The target was the fatty acid-binding protein from Schistosomatidae.

Target sequence: MSSFLGKWKLSETHNFDAVMSKLGVSWPIRQMGNTVTPTVTFTMDGDTMTMLTESTFKNLSVTFKFGEEFDEKTSDGRNVKSVVTKDSESKITQTQKDAKNTTVIVREIVGDTMKTTVTVDDVTAIRNYKRL

Starting minibinder sequence: SKEEKKKRLVELARKYGVDEEQIEKFEKSIGRGDKKLFMLVLLLTALKAAAESKEKAERVFEKILEVAEIYDKNGGYDEETEELFFELLDIVDE

In silico complex, binder last:
């Protein structure tokens, strides 16, 4: 997992409005989501990973062990059951479930890029980060 | 007046570095009242202004959340949400 560790800055985004719309995010909040360029910081303490997301408007932190379900409140306010699975040393998959939706977030490290996809039903967004 | 405030928004959008193509589209639309362009340019301007001040960011964020709540409750842009957008503009213009 060492390839994930460190700080990452959003550098490229495609189709994120469509995913947010699918999740029921209101139009004004979607404009905020389409405009903000957050940073993500991964740290690890033993077998526990922390993902810190920072932006001008909101900071969020989740702490988890791979394969173990945890409760998460998403940035758009959903209360979900999340699990993060380790696909490889450079690829993880997060699944967020509530009564209405399943959101699948795939993060893969390729060089200095963290390639991120967010999928809800048949709608997929790309949100790629560059290492700082 | 509302038109005067929208012209002020054009100035603020340029000050804070909103994309000029979007500003020009909005400026040309002021007379016909394009609601979506007004909302978009104002939100972009507010977010850029918020990046310059922690105090302004807090006030901008709180107002955007209020706008979103009323926008959803009322089914979109109406007179009540319009008033909230002009309040957001006032915060940006401080």
């Amino acid at each position: 997992m060492s390839s994930f560790l460190g700080k990452w800055k959003l550098s490229e985004t495609h189709n994120f409005d469509a995913v947010m719309s699918k999740l029921g995010v209101s139009w004004p909040i979607r404009q905020m989501g389409n405009t903000v360029t957050p940073t993500v910081t991964f740290t690890m303490d033993g077998d526990t990973m922390t993902m810190l997301t920072e932006s001008t408007f909101k900071n969020l932190s989740v702490t988890f062990k791979f394969g173990e379900e945890f409760d998460e409140k998403t940035s758009d306010g959903r209360n979900v059951k999340s699990v993060v699975t380790k696909d490889s040393e450079s690829k993880i998959t997060q699944t967020q479930k509530d009564a209405k939706n399943t959101t699948v977030i795939v993060r893969e490290i390729v060089g200095d890029t963290m390639k991120t996809t967010v999928t809800v039903d048949d709608v997929t967004a790309i949100r790629n980060y560059k290492r700082l | 007046s509302k038109e005067e405030k929208k012209k002020r928004l054009v100035e603020l959008a340029r000050k804070y570095g909103v994309d000029e193509e979007q500003i020009e589209k909005f400026e040309k639309s002021i007379g016909r009242g394009d609601k979506k362009l007004f909302m978009l340019v104002l939100l972009l301007t507010a977010l850029k202004a918020a990046a310059e001040s922690k105090e302004k960011a807090e006030r901008v964020f709180e107002k955007i959340l209020e706008v979103a709540e009323i926008y959803d409750k009322n089914g979109g842009y109406d007179e009540e949400t319009e008033e909230l957008f002009f309040e957001l503009l006032d915060i940006v213009d401080e």

All structures and outcomes described here were computed predictions, and none was measured in an experiment.

The first candidate carried K36->F in binder helix 3, where the lysine had rested against target W27. The modelled interaction became much weaker, and the starting sequence remained the working design. No reliable binding arrangement emerged, so contacts could not explain why an aromatic ring fared poorly beside the tryptophan.

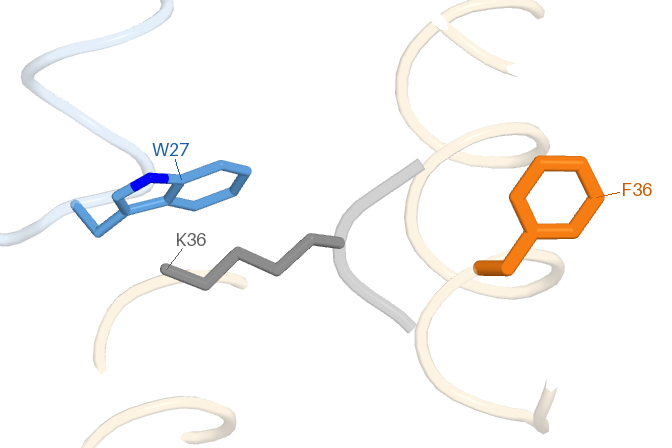
K36->F overlaid on the working design's pose near target W27, with the old side chain gray, the new one orange and the target residue blue. Only one of the repeated predictions is pictured each time, with dashes for its possible hydrogen bonds; the text counts only contacts that most of the models share.

The second candidate combined A50->E in helix 3 with A68->L in helix 4. Binder A50 had touched target F57, and A68 had sat against target P28 and I29. The pair was predicted to be strongly deleterious and was dropped. The binder could not be placed with confidence. Either alanine may have occupied a space too tight for a larger side chain.

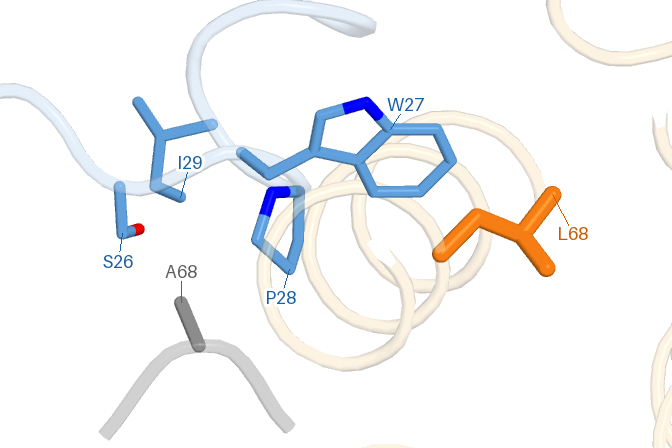
A68->L overlaid on the working design's pose, with target S26, W27, P28 and I29.

Next came L43->W, L47->F and D72->N. In binder helix 3, L43 had contacted target W27, P28 and Q31, and L47 had met target M32, T35 and F57. D72, in helix 4, had touched target S26. The modelled interaction weakened sharply, and none was kept. The complex was poorly defined. Large rings at the leucine positions may have crowded the interface, although their effect was not separated from that of D72->N.

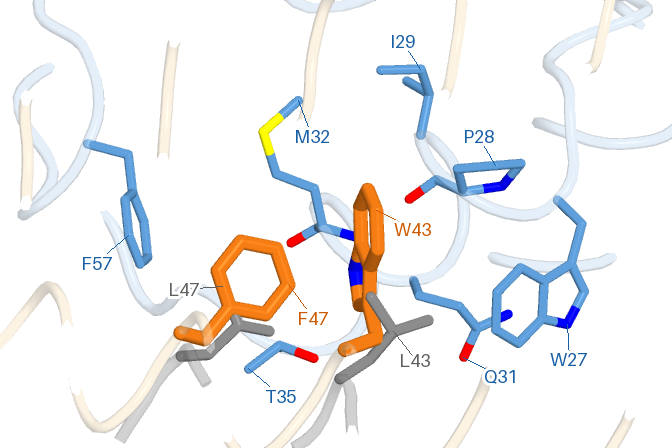
L43->W and L47->F among target W27, P28, Q31, M32, T35 and F57.

A51->S changed a helix 3 alanine that had only grazed target T56. The replacement was predicted to be neutral and was not adopted. The serine made no lasting contact with the target, suggesting that this peripheral position contributed little.

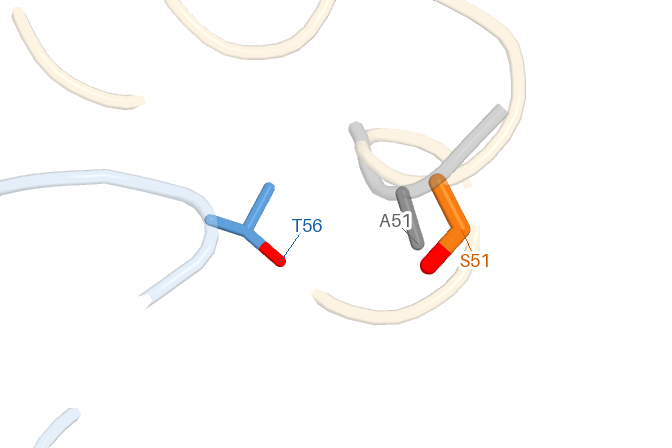
A51->S beside target T56.

The fifth candidate contained K36->R, L43->S and F61->I. Binder K36 had lain against target W27, L43 against target W27, P28 and Q31, and F61, in helix 4, against target M32 and F57. The result was a much weaker modelled interaction, and the working design was unchanged. No dependable pose was found. Loss of nonpolar surface at position 43 was a plausible cause, but the other replacements could also have contributed.

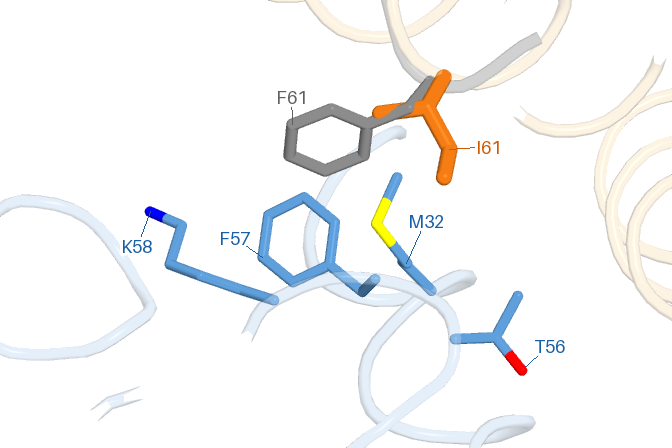
F61->I with target M32, T56, F57 and K58.

M39->W was then paired with A51->N, both in helix 3. The methionine had packed against target W27, while the alanine had brushed target T56. This candidate was predicted to be deleterious and was set aside. Binder W39 still met target W27, and N51 still only brushed target T56, so the contacts did not account for the decline.

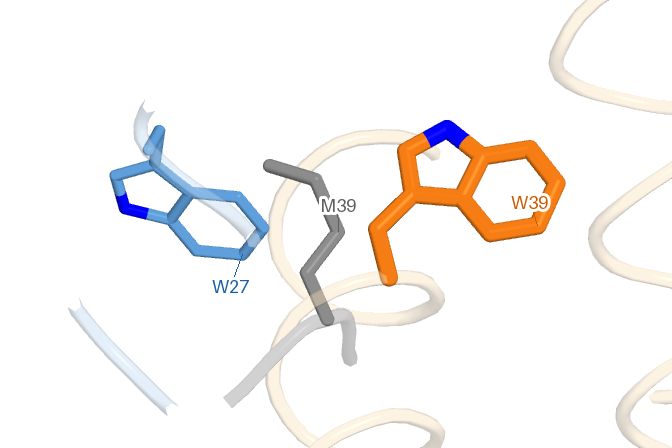
M39->W next to target W27.

The seventh candidate altered helix 4 through Y71->V and D72->Q. The tyrosine had covered target W27 and P28, and the aspartate had adjoined target S26. Together the replacements made the modelled interaction far weaker and were discarded. The binding geometry was uncertain. A short, branched valine probably could not reproduce the broad face that tyrosine offered to the tryptophan and proline rings, though the glutamine may have shared responsibility.

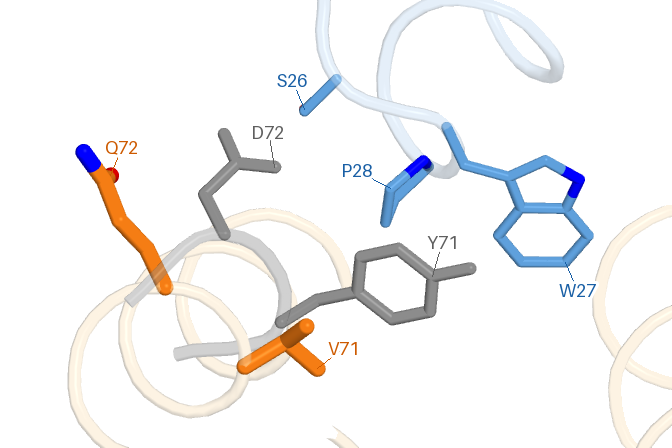
Y71->V and D72->Q with target S26, W27 and P28.

F61->L and A68->M followed, again in helix 4. Binder F61 had leaned on target M32 and F57, and A68 on target P28 and I29. The modelled interaction weakened greatly, leaving the working design as it was. With no well-defined complex, the new contacts were unknown. This was the second poor result involving a larger residue at position 68, hinting that the helix passed too close to the target there to admit one. The leucine's contribution was not isolated.

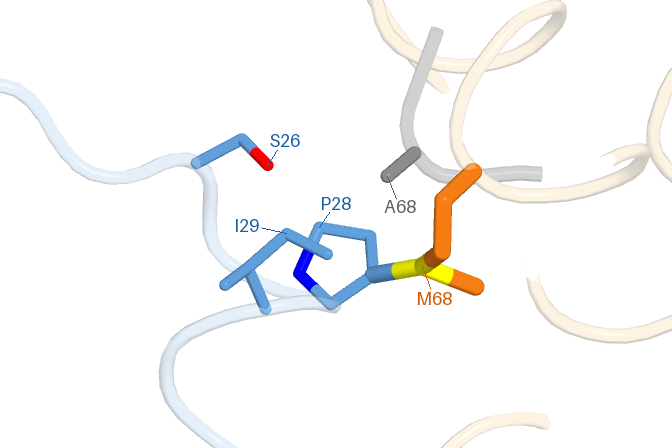
A68->M with target S26, P28 and I29.

G33->I and M39->A were tested together. Binder G33 lay in a loop without persistent target contact, whereas M39 had touched target W27. The combination was predicted to be highly deleterious and was not retained. It gave no trustworthy structure of the complex. Shortening the methionine could have uncovered the target tryptophan, and replacing the flexible glycine could have strained the loop.

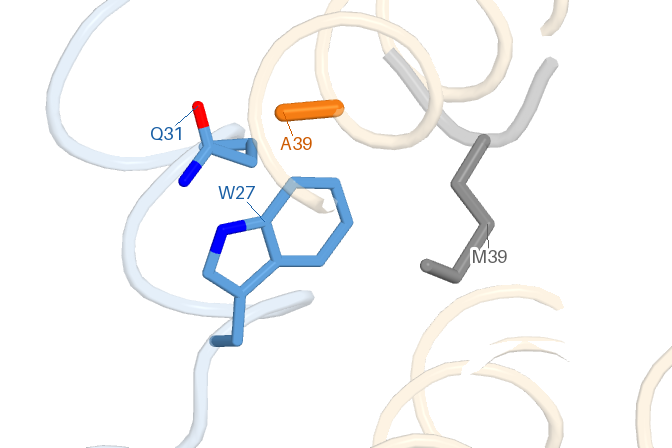
M39->A overlaid on the working design's pose, with target W27 and Q31.

The tenth candidate made the single replacement D72->T at the aspartate bordering target S26. The strength of the modelled interaction was essentially unchanged, and the aspartate stayed. Threonine only skimmed target S26, which suggested that neither a negative charge nor a close contact was essential here.

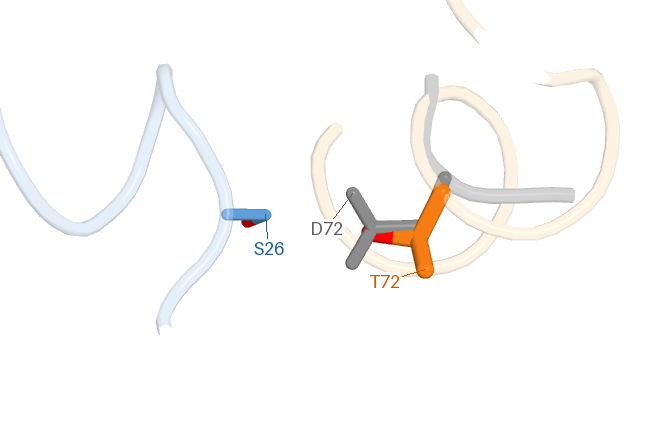
D72->T beside target S26.

Another helix 4 candidate brought together L65->D, V67->Q and D72->Q. Binder L65 and V67 had made marginal contact with target I29 and P28, respectively, and D72 had rested on target S26. The set was predicted to be severely deleterious and was rejected. The binder's placement was unreliable. Exchanging two nonpolar residues for polar ones may have disturbed the binder's own packing or the hydrophobic rim of the interface, but a cost from the glutamine at position 72 could not be excluded.

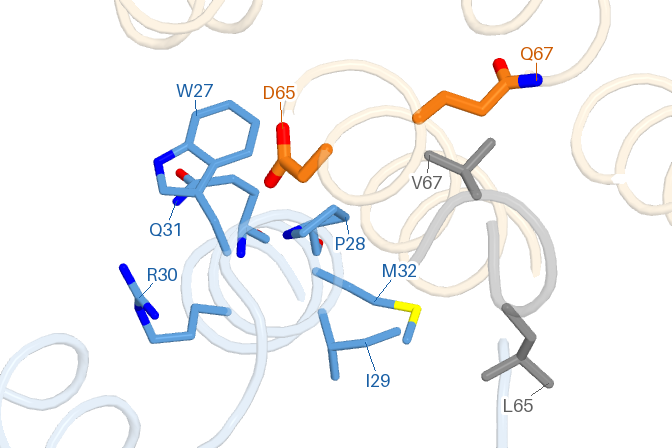
L65->D and V67->Q overlaid on the working design's pose, with target residues W27 through M32.

L43->F, A50->Q and A51->S all fell in helix 3. The leucine had engaged target W27, P28 and Q31, A50 had met target F57, and A51 had grazed target T56. A far weaker modelled interaction resulted, and nothing was carried forward. No convincing arrangement of the two chains was obtained. Because A51->S alone had been neutral, the likelier causes were the ring at position 43, the longer polar side chain at position 50, or both.

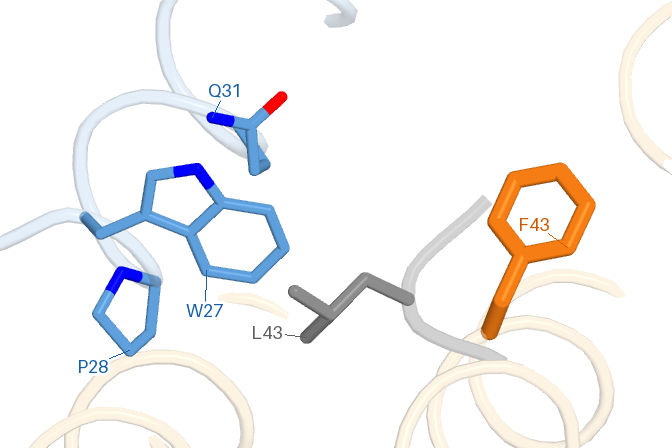
L43->F overlaid on the working design's pose, with target W27, P28 and Q31.

The thirteenth candidate, L44->S, replaced a helix 3 leucine that had lain against target T35. It was predicted to be neutral, and the working design kept its leucine. The serine had no stable target contact, but binder L40 now reached target Q31. That gain may have offset the loss, or the original contact may have mattered little.

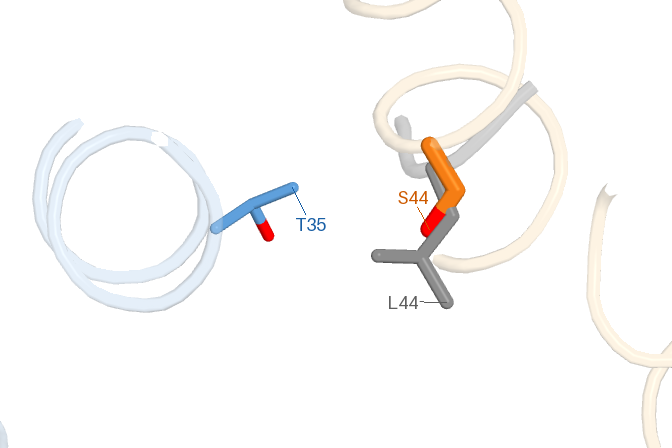
L44->S near target T35.

L43->V was examined alone, shortening the side chain that had spanned target W27, P28 and Q31. The modelled interaction got weaker, and the replacement was not kept. Valine still touched target W27 and Q31 but no longer reached P28. Leucine's extra length therefore appeared useful for covering the proline, and valine's lower preference for helices may have added to the cost.

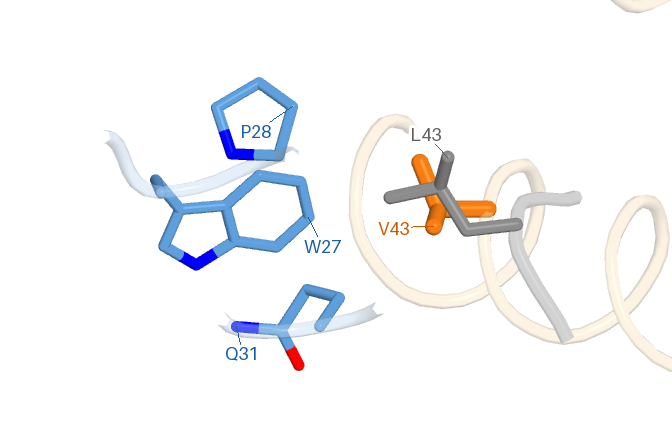
L43->V with target W27, P28 and Q31.

The fifteenth candidate carried K6->L in helix 1, E52->A in helix 3 and F61->N in helix 4. Binder K6 and E52 had made no consistent target contact, while F61 had packed against target M32 and F57. The combination was predicted to be beneficial, and all three replacements entered the working design. L6 and A52 remained without stable target contacts. N61 lost target M32, kept F57 and formed a hydrogen bond to the backbone of target T56. Elsewhere, binder L43 gained contact with target M32, L47 with target V36, and I64 with target F57. A smaller residue able to pair with the loop backbone may have let its neighbors settle closer, although the other two replacements could have helped by stabilizing the binder.

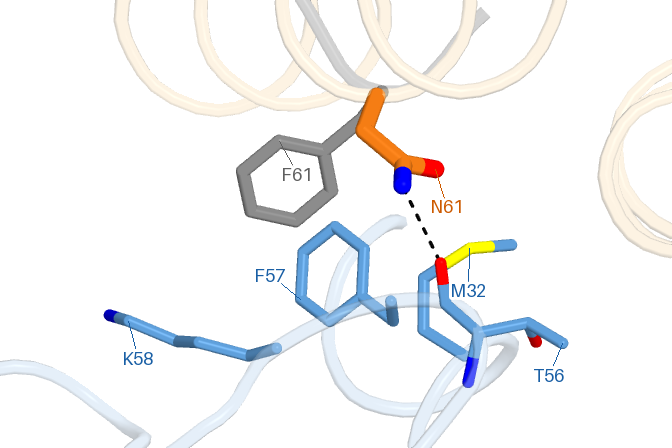
F61->N with target M32, T56, F57 and K58.

N61->S and L65->K were introduced into this new working design. Binder N61 had bonded to the backbone of target T56 and touched F57, and L65 had also come to rest on target F57. The modelled interaction became much weaker, and both were discarded. Serine formed a hydrogen bond to the backbone of target F57 instead. Binder K65 contacted target F57 and K58, bringing two positive charges close together. Repulsion between the lysines was a likely contributor, as was the loss of packing at position 61.

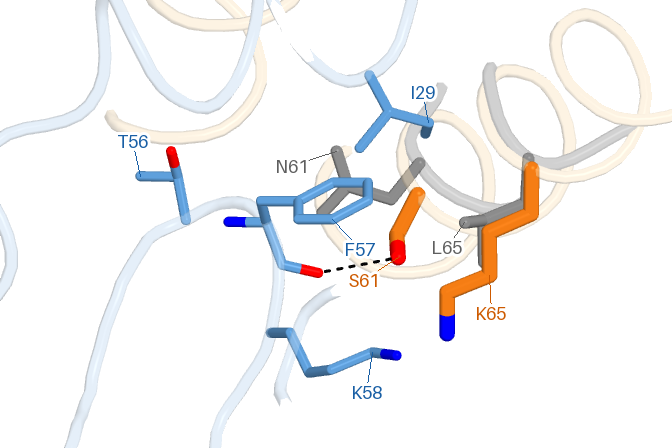
N61->S and L65->K with target I29, T56, F57 and K58.

The seventeenth candidate was L47->T, at a helix 3 leucine that by then contacted target M32, T35 and V36. It strengthened the modelled interaction and became the working design. Threonine retained target M32 and T35 but not V36, and binder K48 gained contact with target T35. Binder L43 lost target M32, L44 lost target T35, and I64 lost target F57. With these losses, the contacts alone did not explain the improvement. A compact side chain bearing both a methyl and a hydroxyl may have better suited the partly polar surface around target T35.

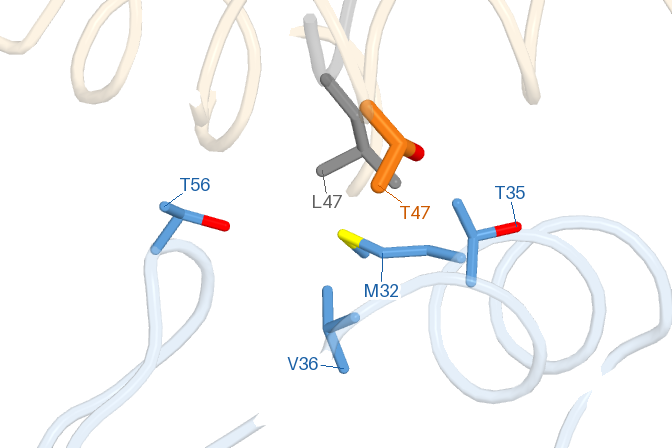
L47->T with target M32, T35, V36 and T56.

N61->L was then combined with V67->I in helix 4. The asparagine had held its hydrogen bond to the backbone of target T56 and touched F57, while the valine had no persistent target contact in the working design. The pair was predicted to be beneficial and was adopted. Leucine gave up the hydrogen bond and packed against target M32 and F57, and isoleucine reached target P28. Binder T47, A50 and V60 all gained contact with target F57, while L65 lost it. Fuller nonpolar coverage of the target's phenylalanine and proline probably outweighed the missing bond, though neither replacement was tested alone. Leucine at position 61 had also appeared in the much weaker candidate with A68->M, which cast more suspicion on that methionine, although the surrounding sequence had since changed.

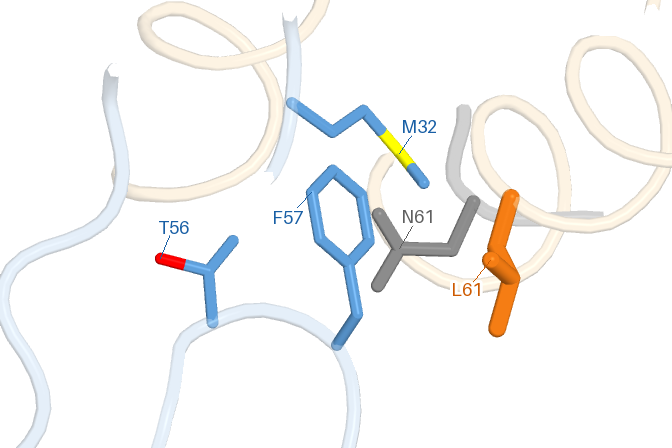
N61->L with target M32, T56 and F57.

This candidate was the best overall. It differed from the start by K6->L, L47->T, E52->A, F61->L and V67->I. Its modelled interaction was far stronger than that of the starting design, and its interface was predicted with confidence.

Final minibinder sequence: SKEEKLKRLVELARKYGVDEEQIEKFEKSIGRGDKKLFMLVLLLTATKAAAASKEKAERVLEKILEIAEIYDKNGGYDEETEELFFELLDIVDE

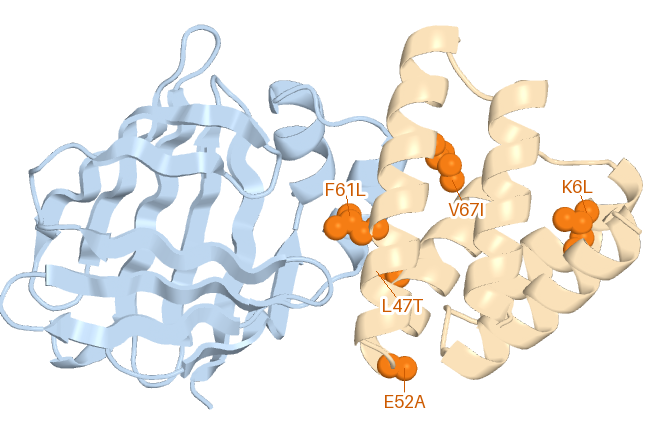
The whole final complex, with the target pale blue, the binder pale orange and the side chains that differ from the start as orange spheres.

Taken together, the predictions favored a largely nonpolar face on binder helices 3 and 4 that covered two neighboring patches of the target. At the first, target W27, P28 and I29 were met by binder K36, M39, L43, I67, A68 and Y71, with L40 alongside on target Q31. Leucine at position 43 had the most direct support, since valine alone weakened the modelled interaction and every candidate with an aromatic residue or serine there fared much worse. Lysine was preferred to phenylalanine at position 36. The case for methionine at 39, a small residue at 68, a broad ring at 71 and isoleucine at 67 rested on combined replacements.

At the second patch, target M32, T35 and F57 were covered by binder T47, K48, A50, V60, L61 and I64. Here the predictions favored compact threonine over leucine at position 47 and, with less certainty, alanine at 50 and a medium-sized residue at 61, where leucine featured in the best design. The edges were more permissive, accepting serine at 44 or 51 and threonine at 72, although binder D72 formed a hydrogen bond to target S26 in the final model. The features to avoid, mostly inferred from combined replacements, were added bulk at binder positions 43, 47, 50 and 68, shortened side chains around target W27 and P28, and charge at binder position 65, including a lysine close to target K58.